Nanobody variants against barstar

Target, barstar (barnase inhibitor): MTALAHVLGETGPGVHIWNSDRSAAEIRAEAAEIGWRCVVVDCSRVHDKPQFLEECERSYRFPAYFGHNWDALADCLADLQWLPPPTPGSGGGILTVVEDSNTFAFADLDAYSIALEVWEEAAEAWRRIGVPFTVLLRPGE

Starting nanobody, numbered sequentially along the chain: QLQLVESGGGLVQAGGSMRLSCAASRNDDSNIVGWHRQAPGKQRELVAKIVSGELIYADSVKGRFTISRDNTKNTVYLQMNSLKVEDTAVYYCAAFLSSDGRAYWGQGTQVTVSS

This is the structural model for those sequences.
Amino acid sequence: MTALAHVLGETGPGVHIWNSDRSAAEIRAEAAEIGWRCVVVDCSRVHDKPQFLEECERSYRFPAYFGHNWDALADCLADLQWLPPPTPGSGGGILTVVEDSNTFAFADLDAYSIALEVWEEAAEAWRRIGVPFTVLLRPGE
Amino acid sequence: QLQLVESGGGLVQAGGSMRLSCAASRNDDSNIVGWHRQAPGKQRELVAKIVSGELIYADSVKGRFTISRDNTKNTVYLQMNSLKVEDTAVYYCAAFLSSDGRAYWGQGTQVTVSS
Repeated sequence: MTALAHVLGETGPGVHIWNSDRSAAEIRAEAAEIGWRCVVVDCSRVHDKPQFLEECERSYRFPAYFGHNWDALADCLADLQWLPPPTPGSGGGILTVVEDSNTFAFADLDAYSIALEVWEEAAEAWRRIGVPFTVLLRPGE
Repeated sequence: QLQLVESGGGLVQAGGSMRLSCAASRNDDSNIVGWHRQAPGKQRELVAKIVSGELIYADSVKGRFTISRDNTKNTVYLQMNSLKVEDTAVYYCAAFLSSDGRAYWGQGTQVTVSS
């Protein structure tokens, strides 16, 4: 089983597909060990833009001012101050694991395409201040 | 990297017919292929798609449009009959590949339906 740190080093920042049999709990534990914040976005019941934005709000713990639109999502993903590192002072990156990404893509390809673009934009924003921001897509099925 | 190129658009009178083609740059086992459209000032919307062999149409085009796929030519077609002025839009071909988790979009072809 390849260590998460090696996987993240190989993929680099941005949005990538990842076929792994590890559980979300295992991935969260591994991320914490290397000082990375980890968010799991579960798309198993995501069929459109509103449902996706609601899932992100829950998963990333967006504050109450979240506006439930693509611009609001981009702003919150570039911020994440409310999302504490697993250890105080740890300097790791930010990992998002997307479960059942195919469900979302099959249901609403337009919204799915924009979501990926917003995640790529977030990765670029974090790159400018030296923080890796990685999204790993797990297709499901 | 998959590239999609649309053709067949142009100007047509209301009540007329037009066929759009979408050529893929390589053979690929796309999980979803389809057509979307964007009218001026509107969001892009689904027109028709093929998902695992099932044909799915937007309500606004049912009975008038037919999507089909020729795997020997790596081409997806949209036959548009009984065209209405409301069908005026840029039409985009789309494909989704589960193997890389990405959607691929063509550059679009303009369809203009005149009264």

All structures and binding outcomes were computed predictions, and none was tested by experiment.

1. In the starting nanobody, the first parent sequence, CDR3 was changed by swapping Arg102 to Leu. The arginine had formed a salt bridge with target Glu120 and a hydrogen bond to the backbone of target Val15. The Leu102 variant was predicted to bind far less strongly and was dropped. It could not be placed reliably on the target, probably because leucine can supply neither polar interaction.

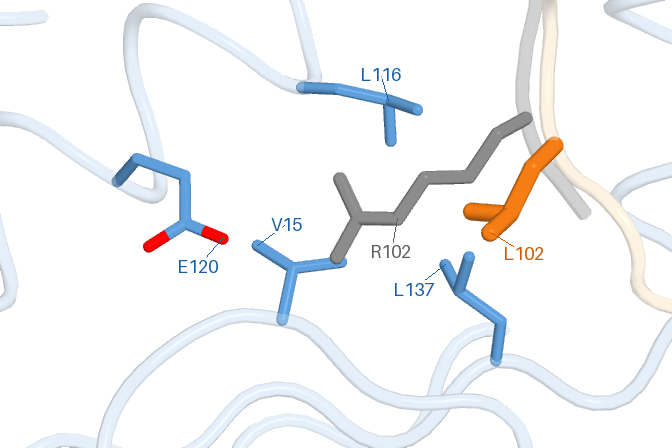
Arg102 to Leu near target Val15, Leu116, Glu120 and Leu137, with the old side chain gray, the new one orange and target residues blue. Dashes in these pictures mark polar contacts in a single prediction; the discussion ignores those that don't recur across predictions.

2. The swap was Asp100 to Leu in CDR3, where the aspartate had only grazed target Ile17. After the swap, the binder showed about the same predicted affinity as the parent sequence, which was retained. Leucine also just brushed Ile17, suggesting that this position lay too near the rim for a hydrophobic side chain to add much.

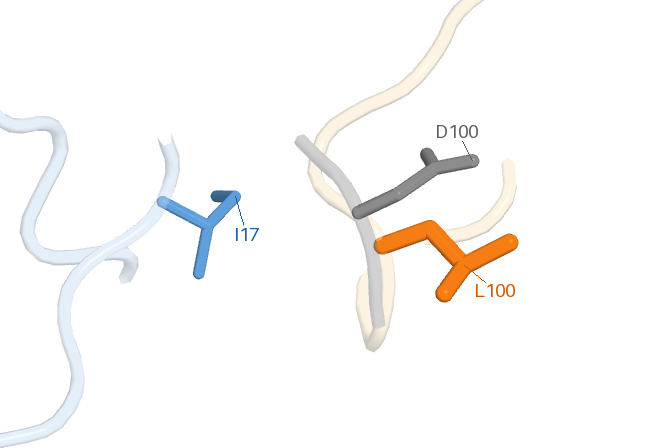
Asp100 to Leu beside target Ile17.

3. This design changed Ser52 to Asn in CDR2, where the serine had made no consistent contact with the target. Owing to the swap, the modelled complex strengthened, and the design became the parent sequence. The longer asparagine lightly touched target Phe106, though so marginal a contact did not fully explain the gain.

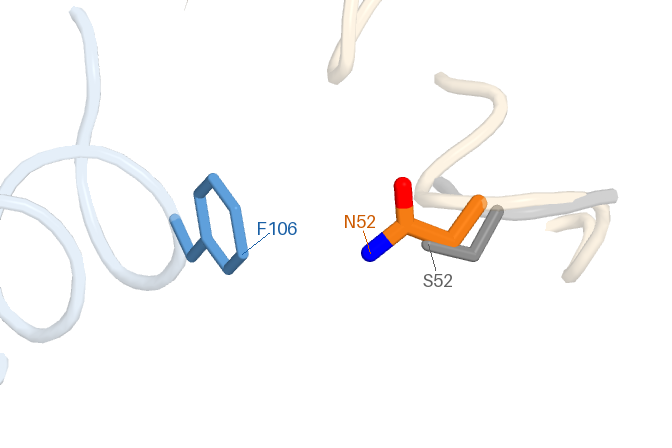
Ser52 to Asn beside target Phe106.

4. Ala103 to Phe replaced a CDR3 methyl group that had rested against target Leu109. The resulting nanobody was predicted to be a far looser binder than the parent sequence and was set aside. No dependable bound arrangement emerged. The space against the target helix was probably too tight for an aromatic ring.

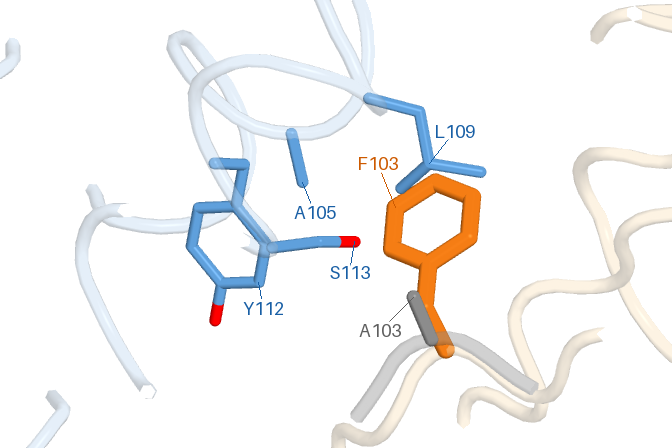
Ala103 to Phe, overlaid on the parent's pose, with target Ala105, Leu109, Tyr112 and Ser113.

5. Two swaps came together, Asp28 to Phe in CDR1 and Phe96 to Leu in CDR3. Asp28 had made no lasting target contact, while Phe96 had packed against target Asn102, Ala105, Phe106, Leu109 and Tyr112. With both swaps, predicted engagement was enhanced, and both were carried forward. Phe28 made no lasting contact either, and Leu96 kept all of the ring's partners except Asn102. Binder Lys49 gained a hydrogen bond to the backbone of target Ala107, while those from binder His36 to target Asp110 and binder Ser98 to target Asn102 were lost. Leucine may have fitted the hydrophobic patch more comfortably, but neither swap was tested alone.

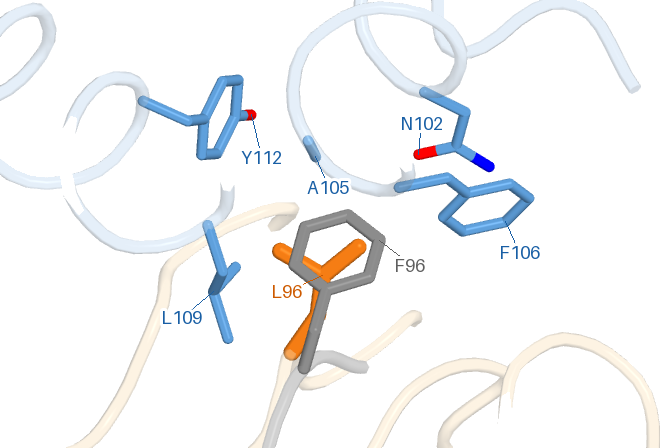
Phe96 to Leu among target Asn102, Ala105, Phe106, Leu109 and Tyr112.

6. Leu96 to Lys was paired with Asp100 to Ile in CDR3. The leucine had sat against target Ala105, Phe106, Leu109 and Tyr112, and the aspartate had skimmed target Ile17 and Leu137. The interface after these swaps was predicted to be far less stable, so the parent sequence stood. The binder found no convincing placement. Since position 100 had tolerated leucine, the likelier cause was the lysine's charge in a hydrophobic patch.

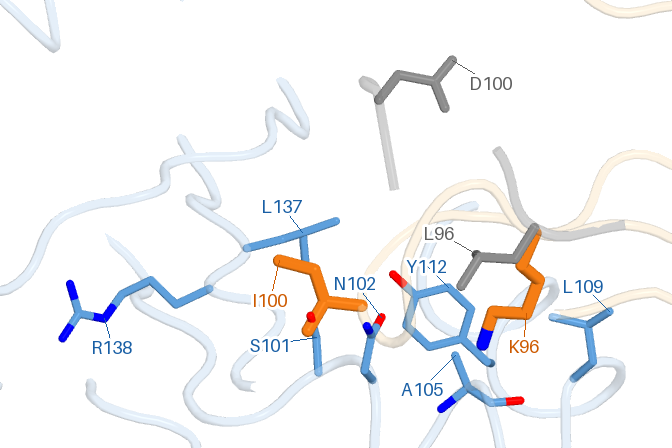
Leu96 to Lys and Asp100 to Ile, overlaid on the parent's pose, with target Ser101, Asn102, Ala105, Leu109, Tyr112, Leu137 and Arg138.

7. This design combined Asn31 to Tyr in CDR1 with Val51 to Trp in CDR2. Both old residues had leaned on target Phe106. The variant was expected to bind much less strongly and was not kept. Its position on the target was uncertain. Two larger rings may have crowded Phe106, although either swap alone could have been responsible.

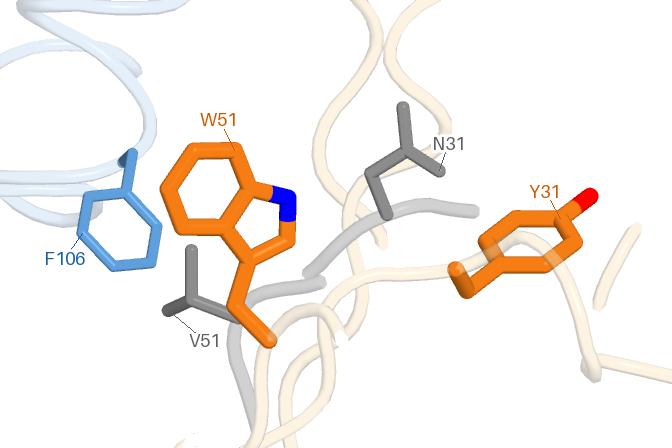
Val51 to Trp and Asn31 to Tyr around target Phe106.

8. The CDR3 swaps were Leu96 to Glu and Arg102 to Lys. Leu96 had covered the hydrophobic patch around target Leu109, and Arg102 had linked target Val15 and Glu120. After the swaps, the binder showed a large loss in predicted affinity, and the parent sequence was unchanged. No reliable complex was obtained. Burying glutamate was probably costly, and lysine, though still positive, may not have reached both partners as arginine's broad guanidinium group had. The two effects could not be separated.

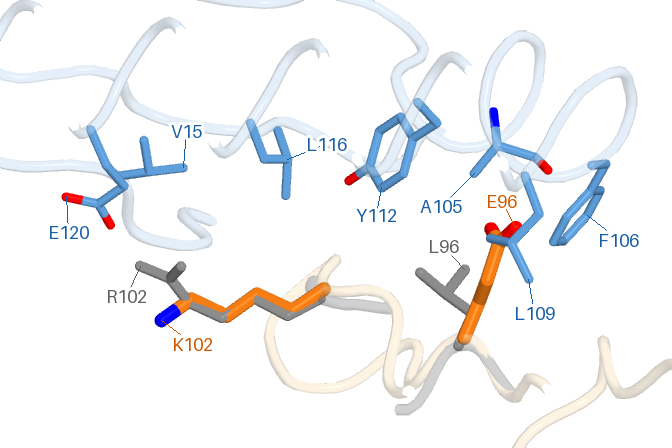
Leu96 to Glu and Arg102 to Lys, overlaid on the parent's pose, with target Val15, Ala105, Phe106, Leu109, Tyr112, Leu116 and Glu120.

9. Asn31 to Phe in CDR1 accompanied Ser99 to Trp in CDR3. The asparagine had packed against target Phe106, and the serine had just reached target Ile17. Owing to this pair, the modelled complex weakened greatly, and the design was dropped. Phe31 held no consistent target contact, Trp99 still only grazed Ile17, and binder Lys49 lost its hydrogen bond to the backbone of target Ala107. The added bulk apparently bought no new packing, though these changes only partly explained so large a loss.

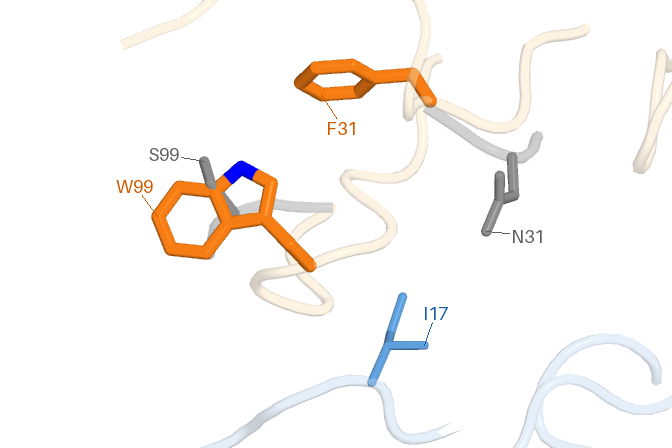
Asn31 to Phe and Ser99 to Trp, with the parent overlaid on the new pose and target Ile17 drawn.

10. Asn31 to Tyr in CDR1 was evaluated with Ala103 to Gln in CDR3. The old residues had touched target Phe106 and Leu109, respectively. The result was a much looser predicted binder than the parent sequence, which stayed in place. No clear binding geometry emerged. Glutamine may have overfilled the space at 103, as phenylalanine seemed to, but Tyr31 could also have contributed.

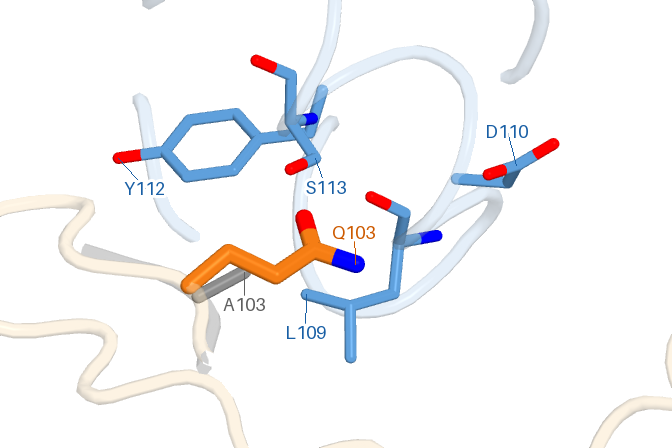
Ala103 to Gln, overlaid on the parent's pose, with target Leu109, Asp110, Tyr112 and Ser113.

11. Leu96 to Asp was made alone, at the CDR3 position that had contacted target Ala105, Phe106, Leu109 and Tyr112. When the binder took on this swap, its predicted engagement was severely impaired, so leucine was retained. The variant had no trustworthy placement. A short, charged side chain presumably lost the hydrophobic packing and was costly to remove from water, which supported the reading of designs 6 and 8.

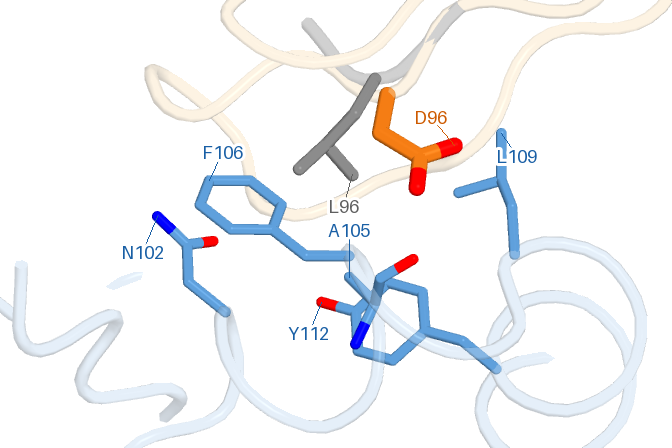
Leu96 to Asp, overlaid on the parent's pose, with target Asn102, Ala105, Phe106, Leu109 and Tyr112.

12. This design carried Asp100 to Tyr and Ala103 to His in CDR3. Asp100 had brushed target Ile17 and Leu137, and Ala103 had lain against target Leu109. The computed interface was far less stable afterwards, and neither swap was kept. The structure was too uncertain for contacts to be assigned. A ring at 103 was the likelier cause, given design 4, although Tyr100 was not tested separately.

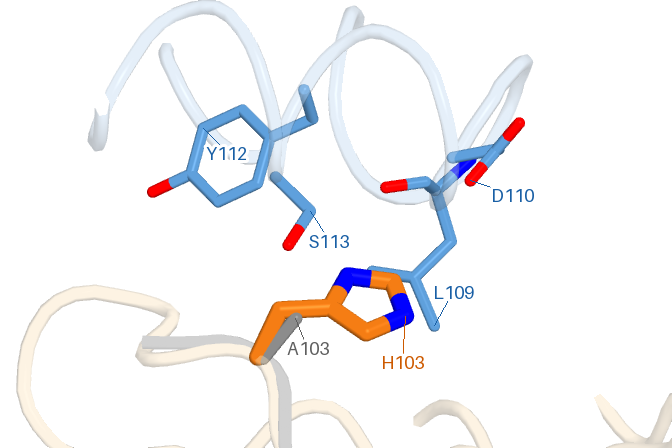
Ala103 to His, overlaid on the parent's pose, with target Leu109, Asp110, Tyr112 and Ser113.

13. Gly101 to Asp and Ala103 to Gly were made together in CDR3. The backbone of Gly101 had hydrogen-bonded to target Tyr112, and the alanine's methyl group had met target Leu109. The variant was predicted to bind far less strongly and was discarded. It settled into no reliable pose. Aspartate may have disturbed a loop shape that depended on glycine, while Gly103 removed a packing group and probably loosened the loop. Either could have caused the loss.

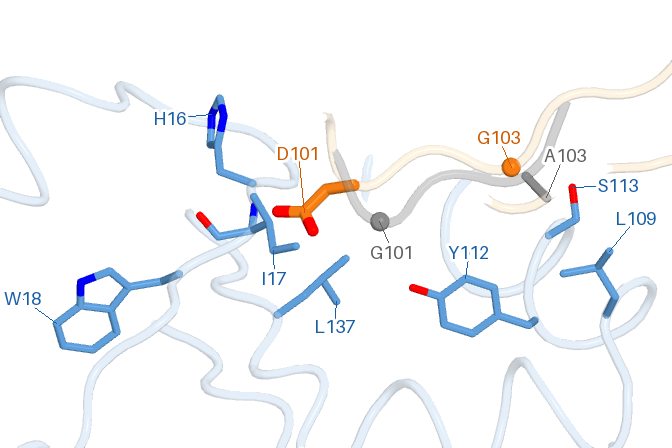
Gly101 to Asp and Ala103 to Gly, overlaid on the parent's pose, with target His16, Ile17, Trp18, Leu109, Tyr112, Ser113 and Leu137.

14. The swaps were Leu96 to Met and Gly101 to Ile in CDR3. Leu96 had packed against target Ala105, Phe106, Leu109 and Tyr112, and Gly101 had bonded to that tyrosine through its backbone. Afterwards the binder showed a steep drop in predicted affinity, and the parent sequence was kept. Ile101 preserved the backbone bond and added packing against target Val15, His16, Ile17, Leu116 and Leu137. However, Met96 no longer touched target Leu109, and binder Lys49 lost its bond to target Ala107. A poorer fit at 96 or strain in the loop may have outweighed the added contacts.

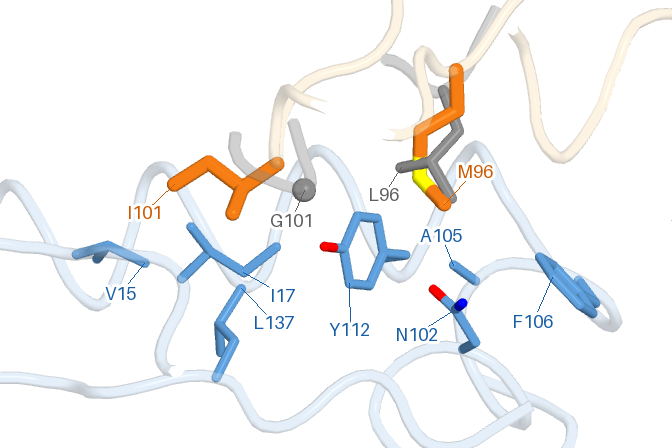
Leu96 to Met and Gly101 to Ile with target Val15, Ile17, Asn102, Ala105, Phe106, Tyr112 and Leu137.

15. Ile32 to Tyr in CDR1 was combined with Ala103 to Pro in CDR3. The isoleucine had touched target Phe106 and Leu109, and the alanine only Leu109. Owing to these swaps, the modelled complex strengthened, and the design became the parent sequence. Tyr32 kept both partners, while Pro103 packed against target Leu109, Tyr112 and Ser113. In the binder framework, His36 regained its hydrogen bond to target Asp110 and Arg44 gained packing against the same residue, although binder Lys49 lost its bond to target Ala107. Proline's compact ring may have filled the shallow space and stiffened the loop, but the credit belonged to the pair.

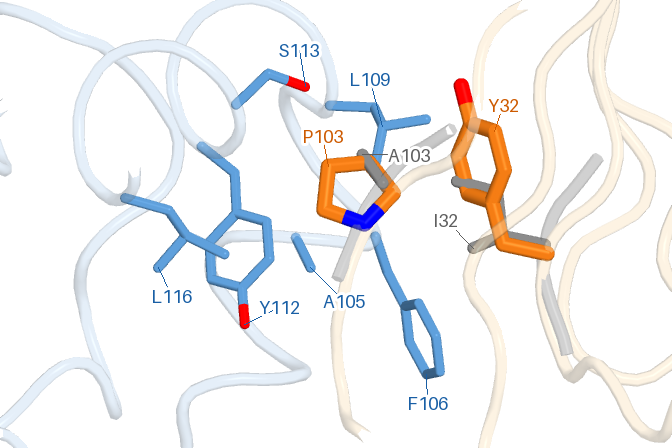
Ala103 to Pro and Ile32 to Tyr with target Ala105, Phe106, Leu109, Tyr112, Ser113 and Leu116.

16. This design paired Leu96 to Phe with Gly101 to Lys in CDR3. Leu96 had occupied the target's hydrophobic patch, and Gly101 had made its backbone bond to target Tyr112. The resulting nanobody was predicted to be a far looser binder than the parent sequence and was not kept. Phe96 held the same partners as leucine. Lys101 kept the backbone bond, packed against target Val15 and Ile17, hydrogen-bonded to the Val15 backbone and formed a salt bridge with target Glu120. Binder Lys49 regained its bond to target Ala107, but binder Arg102 lost its bond to Val15, and binder Pro103 lost contact with target Ser113. The new lysine may have competed with Arg102 for its partners, and the return to Phe96 may have added to the cost.

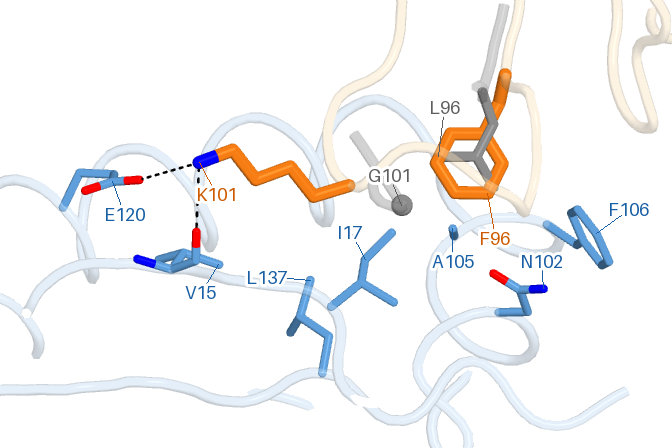
Leu96 to Phe and Gly101 to Lys with target Val15, Ile17, Asn102, Ala105, Phe106, Glu120 and Leu137.

17. Pro103 to Trp replaced the CDR3 residue that had nestled against target Leu109, Tyr112 and Ser113. With this swap, predicted engagement was greatly impaired, and proline was retained. The binder could not be positioned with confidence. As with phenylalanine, the side chain was probably too large for the space against the helix.

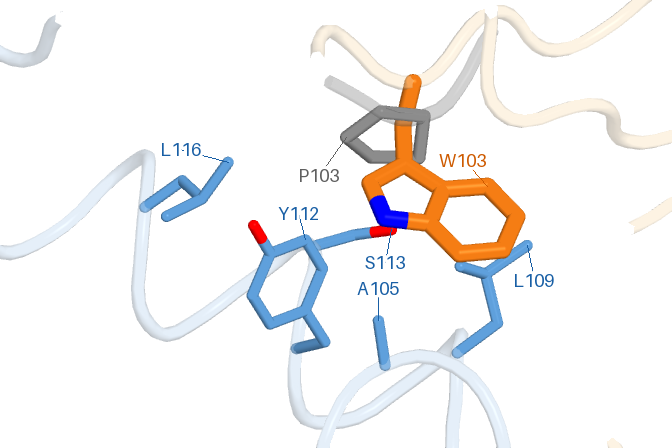
Pro103 to Trp, overlaid on the parent's pose, with target Ala105, Leu109, Tyr112, Ser113 and Leu116.

Design 15 ranked best overall, with a confidently modelled interface and far better predicted binding than the starting nanobody. It carried Asp28 to Phe, Ile32 to Tyr, Ser52 to Asn, Phe96 to Leu and Ala103 to Pro.

Its sequence: QLQLVESGGGLVQAGGSMRLSCAASRNFDSNYVGWHRQAPGKQRELVAKIVNGELIYADSVKGRFTISRDNTKNTVYLQMNSLKVEDTAVYYCAALLSSDGRPYWGQGTQVTVSS

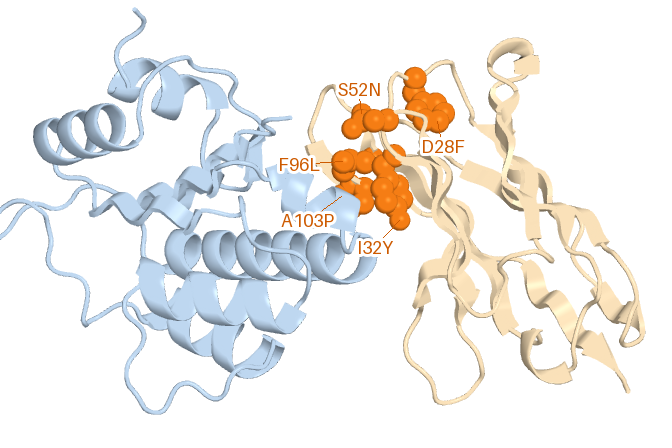
The whole final complex, with the target pale blue, the binder pale orange and side chains that differ from the start as orange spheres.

The predictions favored a binder that covered the target's helical patch of Ala105, Phe106, Leu109 and Tyr112 with closely fitting, uncharged side chains. In CDR3 this meant a hydrophobic residue at 96, leucine in the best design, and a compact one at 103, alanine or the proline that came with Tyr32. Binder Asn31, Tyr32 and Val51 surrounded target Phe106.

The favored polar contacts flanked this patch. Binder Gly101 bonded to target Tyr112, and binder Arg102 bridged target Glu120 and the Val15 backbone. Other binder residues supported the interface but were never varied: His36 and Arg44 held target Asp110, Lys49 bonded to the backbone of target Phe106, and Trp105 met target Leu109, Asp110 and Ser113.

On the binder, the predictions disfavored charge at 96, bulky side chains at 103 and replacement of Arg102. Designs with aromatic residues at 31, tryptophan at 51 or 99, glycine at 103 or a replacement for Gly101 also fared poorly, though those swaps were only seen in pairs. Position 100, at the rim, accepted leucine without benefit. Overall, the predictions favored preserving the central packing and the arginine's bridge over adding contacts at their expense.